Student: The target is ferredoxin from an unclassified Acidobacteriota bacterium: MAEKRYVFVCMNVDCRVRGGQKIMDRLQERVQGNGFENVEVRPYMCFGGCHDGPNVVIYPDKVWYARVQEADADRIVDQHLKKGETLTSLTGKVDKGLEEIIFQLLDSGIF

The starting minibinder is: SNKEFLAFAFEEAIEAAVEEGNEQAKKAAKKIYEYLKENDSPEYAELLKEFDEEAKEYGFKDIEEFLQ

Tutor: All structures and outcomes here are model predictions, untested by experiment.

Student: What comes of mutating the binder's glutamate 23 to lysine, glutamine 24 to lysine and lysine 31 to alanine?

Tutor: Predicted affinity barely moves, so the starting design stays. Position 23 makes no steady contact either way. Lys24 adds the target's Asp107 to its contact with Ser108, while Ala31 gives up a salt bridge to the target's Glu100. Gains and losses may cancel.

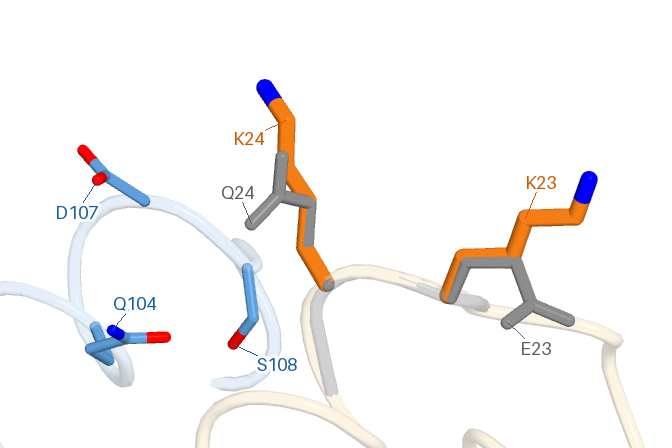
Glutamine 24 to lysine and glutamate 23 to lysine, with old side chains gray, new ones orange, and target Gln104, Asp107 and Ser108 blue. Each close-up shows one of several predicted models, with close polar atoms joined by dashes; the description keeps to bonds found in a majority of the models.

Student: And leucine 6 to phenylalanine?

Tutor: Predicted affinity holds level, and the mutation is dropped. Leu6 grazes the target's Ile101; the larger ring rests against its Leu98, to no evident benefit.

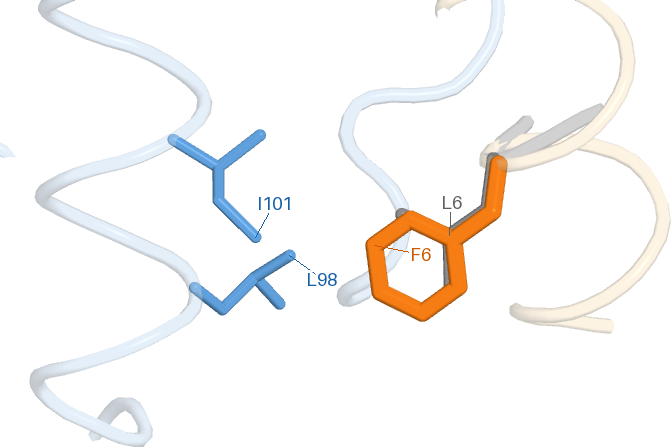
Leucine 6 to phenylalanine, with target Leu98 and Ile101.

Student: What about phenylalanine 5 to leucine?

Tutor: Again, predicted affinity is about the same, so Phe5 stays. Its ring lies against the target's Cys46, Phe47, Gly48, Ile101, Ile102 and Leu105, whereas leucine keeps only Cys46. New contacts between the binder's second helix and the target's Gln104 may compensate.

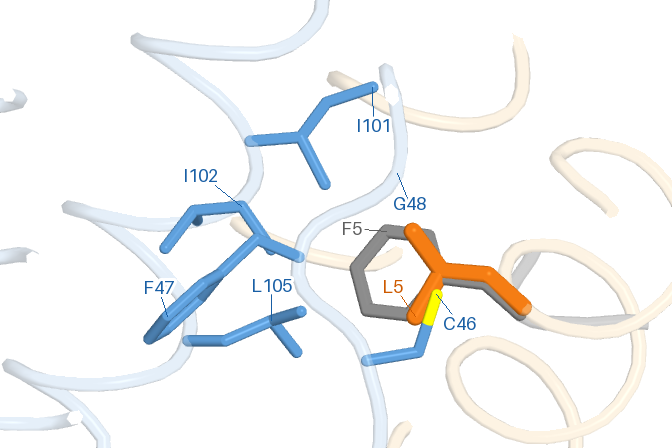
Phenylalanine 5 to leucine, with target Cys46, Phe47, Gly48, Ile101, Ile102 and Leu105.

Student: Alanine 9 to glutamate?

Tutor: Predicted affinity rises, making this the best design so far. Glu9, in the first helix, keeps the target's Leu105 but loses Phe111, while binder residues 24, 27 and 31 engage the target's Gln104. Those contacts also appear with Leu5, so they don't fully explain the gain.

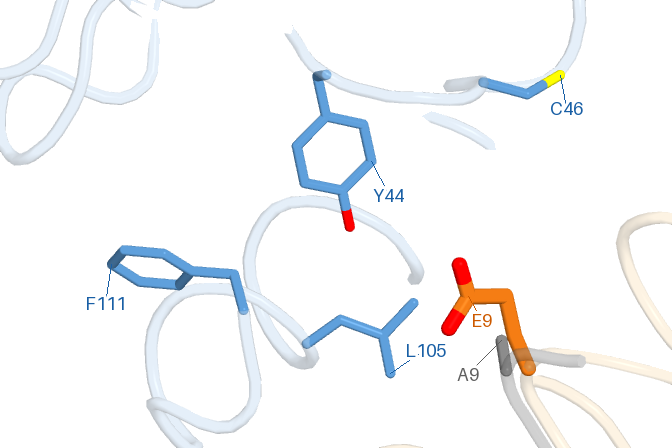
Alanine 9 to glutamate, with target Tyr44, Cys46, Leu105 and Phe111.

Student: Building on that, alanine 28 to valine?

Tutor: Predicted affinity falls sharply, with no reliable binding arrangement. Ala28 sits against Gln104 and Leu105 on the target's helix, probably leaving too little room for a branched side chain.

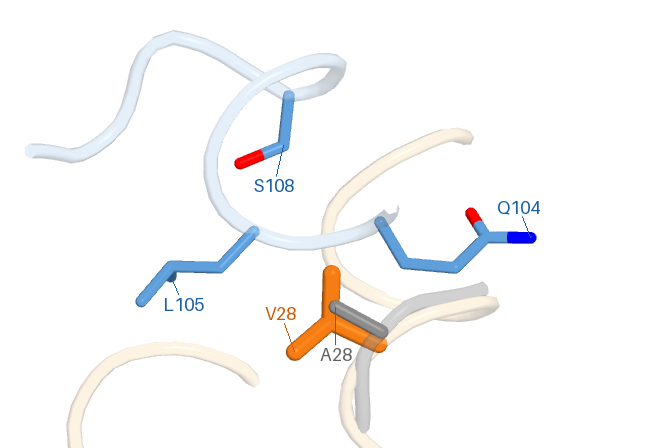
Alanine 28 to valine, with target Gln104, Leu105 and Ser108.

Student: How does lysine 31 to asparagine fare?

Tutor: It brings a steep fall in predicted affinity, and the binder's placement becomes uncertain. Lys31 lies along the target's Glu100 and Gln104. Since alanine was tolerated here in the first variant, lost contacts may matter less than asparagine's poor fit in helices.

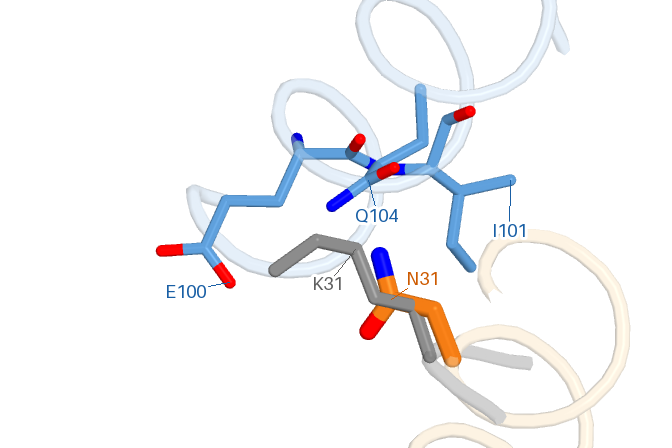
Lysine 31 to asparagine, with target Glu100, Ile101 and Gln104.

Student: Suppose we combine asparagine 2 to valine, glutamate 9 to aspartate and alanine 25 to serine.

Tutor: Predicted affinity falls. Val2 trades a hydrogen bond to the target's Gly49 backbone for contact with Gly48 and Leu98. Asp9 touches the target's Leu105 and Phe111, and Ser25 only brushes its Ser108 and Ile110. Added packing doesn't help, and no single mutation can be blamed.

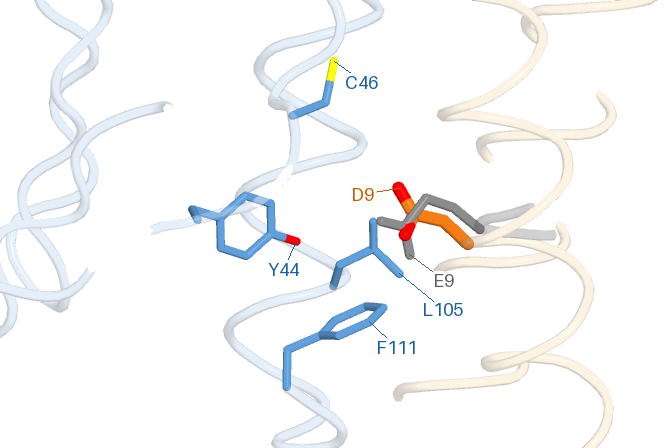
Glutamate 9 to aspartate, with target Tyr44, Cys46, Leu105 and Phe111.

Student: What happens with glutamate 12 to arginine?

Tutor: Predicted affinity rises, and Arg12 joins Glu9 in the best design so far. Glu12 hardly reaches the target's Ile110; arginine rests against it and hydrogen-bonds to its backbone. A long hydrogen-bond donor seems to suit this loop.

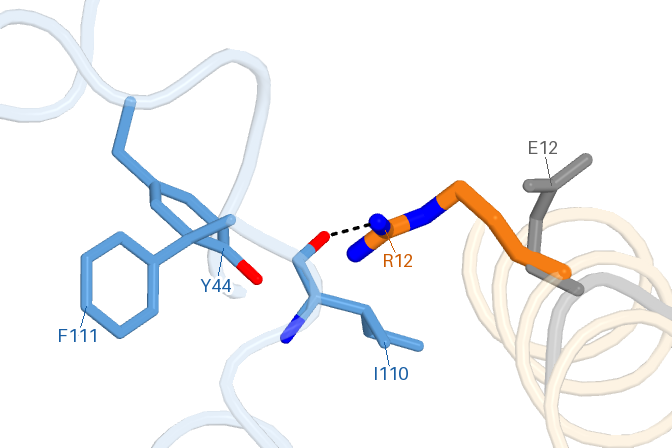
Glutamate 12 to arginine, with target Tyr44, Ile110 and Phe111.

Student: And asparagine 22 to histidine, alanine 25 to tyrosine and alanine 28 to methionine?

Tutor: The fall in predicted affinity is large, and no convincing complex emerges. The binder's loop residue Asn22 had bonded to the target's Ser108 backbone, with both alanines close to the target's helix. Crowding is plausible, though the mutations can't be separated.

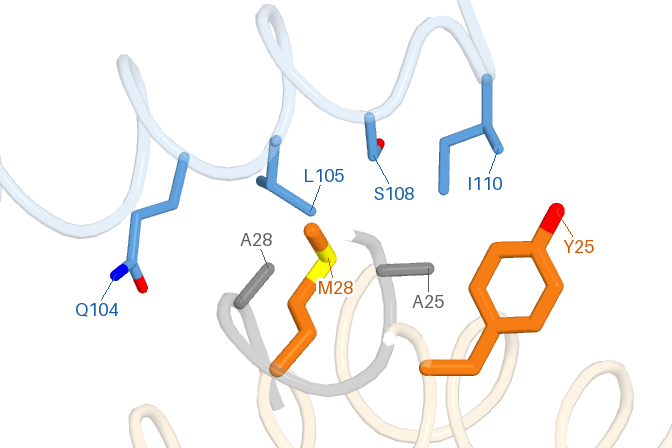
Alanine 28 to methionine and alanine 25 to tyrosine, with target Gln104, Leu105, Ser108 and Ile110.

Student: What about alanine 13 to tyrosine, alanine 28 to glycine and tyrosine 35 to histidine?

Tutor: Predicted affinity falls a long way, without a dependable structure. Tyr13 might crowd the target's Leu105 and Ile110, and glycine might loosen the binder's helix. His35 replaces a ring that covered the target's Gly97, Leu98 and Ile101 and hydrogen-bonded to Asp95. Any could contribute.

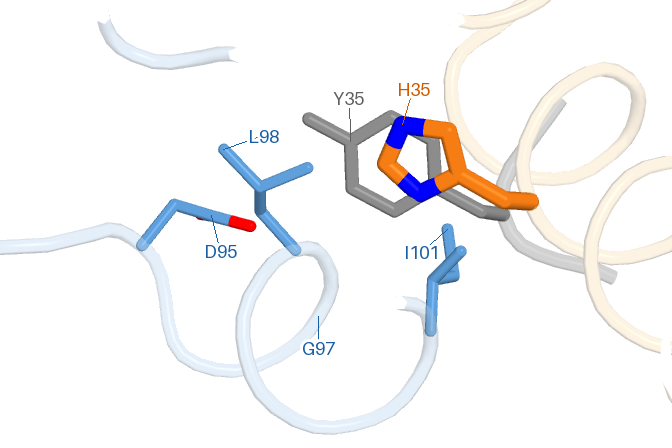
Tyrosine 35 to histidine, with target Asp95, Gly97, Leu98 and Ile101.

Student: Glutamate 9 to glutamine, arginine 12 to tyrosine and tyrosine 35 to phenylalanine?

Tutor: Together they make predicted affinity fall sharply. Gln9 still meets the target's Leu105, but Tyr12 loses the bond to its Ile110 backbone, and Phe35 lacks the hydroxyl that bonded to its Asp95. Those losses may outweigh a restored salt bridge from the binder's Lys31 to the target's Glu100.

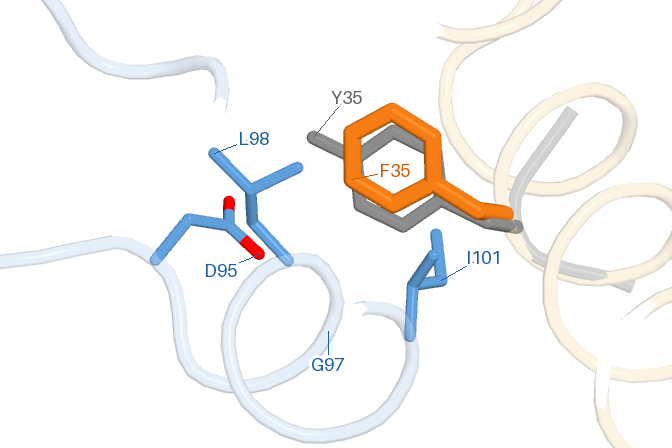
Tyrosine 35 to phenylalanine, with target Asp95, Gly97, Leu98 and Ile101.

Student: How about alanine 13 to asparagine?

Tutor: Predicted affinity falls. Ala13 skims the target's Leu105 and Ile110, whereas asparagine hydrogen-bonds to its Ser108. That bond may not repay the cost of placing a larger, polar group beside hydrophobic residues.

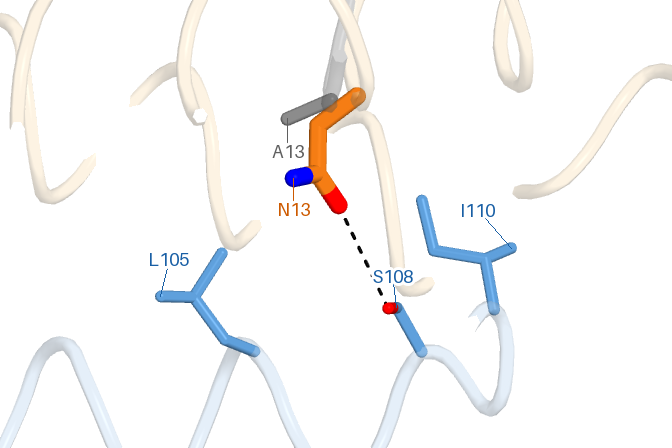
Alanine 13 to asparagine, with target Leu105, Ser108 and Ile110.

Student: And phenylalanine 8 to methionine, arginine 12 to leucine and lysine 31 to alanine?

Tutor: This variant also falls in predicted affinity. Met8 largely loses the ring's contact with the target's Met45, and leucine's side chain cannot bond to the target's Ile110 backbone. Ala31 meets the target's Ile101 instead of Glu100 and Gln104. The losses may add up.

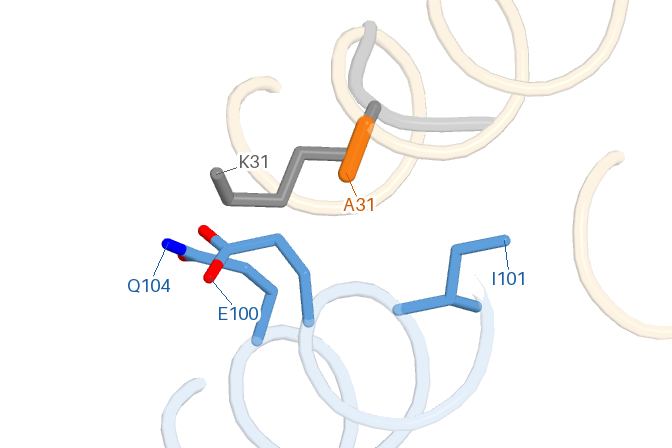
Lysine 31 to alanine, with target Glu100, Ile101 and Gln104.

Student: What does asparagine 2 to tyrosine do?

Tutor: It leaves predicted affinity essentially unchanged, so Asn2 stays. Tyrosine gives up the bond to the target's Gly49 backbone and takes over contact with its Leu98 from the binder's Tyr35, apparently an even exchange.

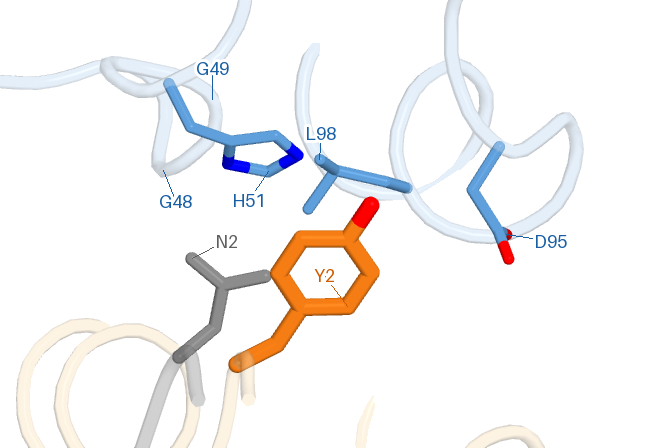
Asparagine 2 to tyrosine, with target Gly48, Gly49, Asp95 and Leu98.

Student: What of leucine 6 to phenylalanine, glutamine 24 to lysine and lysine 31 to tyrosine?

Tutor: Predicted affinity rises, and all three enter the best design so far. Phe6 only grazes the target's Leu98 and Ile101. Lys24 gives up hydrogen bonds to the target's Gln104 but reaches Asp107, whose negative charge may suit it. Tyr31 lies against the target's Glu100 and Gln104, as lysine did. Phe6 and Lys24 appeared in neutral variants earlier, but nothing isolates Tyr31, so credit goes to the combination.

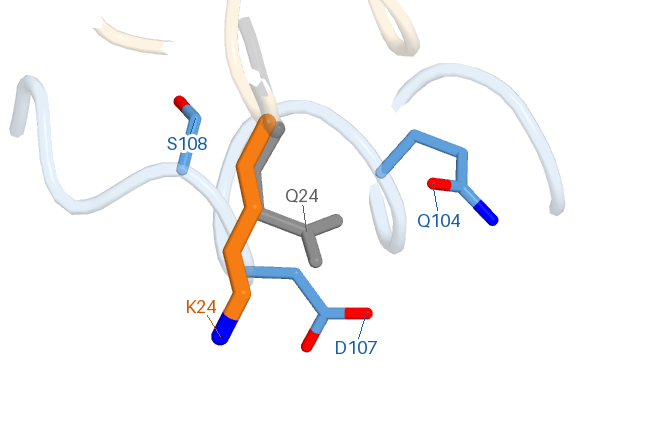
Glutamine 24 to lysine, with target Gln104, Asp107 and Ser108.

Student: And phenylalanine 8 to methionine, glutamate 9 to lysine and lysine 27 to glutamate?

Tutor: Predicted affinity falls. Met8 loses the target's Met45, and Glu27 scarcely reaches its Gln104. Lys9 keeps the hydrogen bond Glu9 now makes to the target's Tyr44 and adds one to its Ile110 backbone. However, the binder's Arg12 loses that same bond, perhaps through competition, and its Tyr35 loses the bond to the target's Asp95.

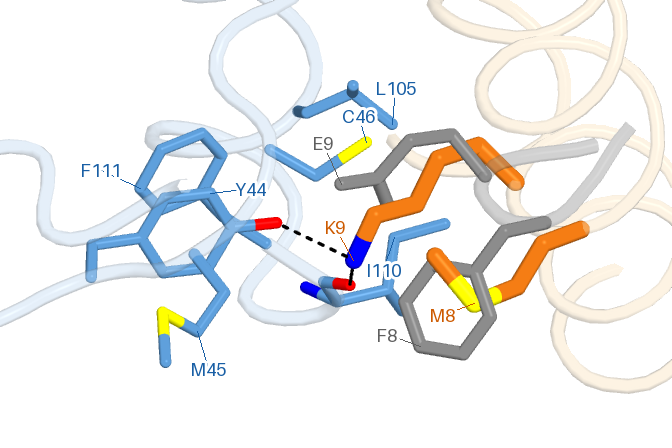
Glutamate 9 to lysine and phenylalanine 8 to methionine, with target Tyr44, Met45, Leu105 and Ile110.

Student: Which design is best overall?

Tutor: The one carrying Phe6, Glu9, Arg12, Lys24 and Tyr31, with a confidently modelled interface and predicted affinity far above the start: SNKEFFAFEFERAIEAAVEEGNEKAKKAAKYIYEYLKENDSPEYAELLKEFDEEAKEYGFKDIEEFLQ

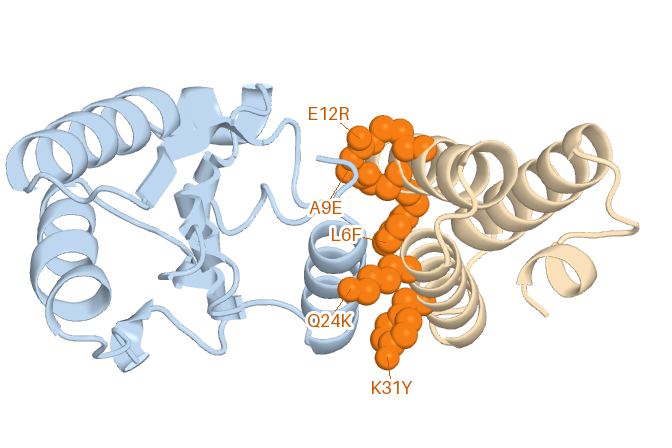
The final complex, with the target pale blue, the binder pale orange and mutated side chains as orange spheres.

Student: So what does this target want from a binder?

Tutor: The predictions favor two helices covering the target's hydrophobic Ile101 and Leu105, with polar contacts around them. Binder positions 5 and 32 supply hydrophobic packing, though leucine can replace Phe5, and Phe8 covers the target's Met45. The clearest single gains are glutamate at 9, beside the target's Tyr44, and arginine at 12, bonding to its Ile110 backbone.

Lys24 and Tyr31 are favored as a set with Phe6, along the target's helix. The best design also keeps Asn22 and Tyr35, which bond to the target's Ser108 backbone and Asp95, though neither was changed alone.

The predictions favor keeping alanine at binder positions 13 and 28, and avoiding asparagine at 31 and combinations that remove Arg12's backbone bond. Extra contacts alone do not reliably raise predicted affinity.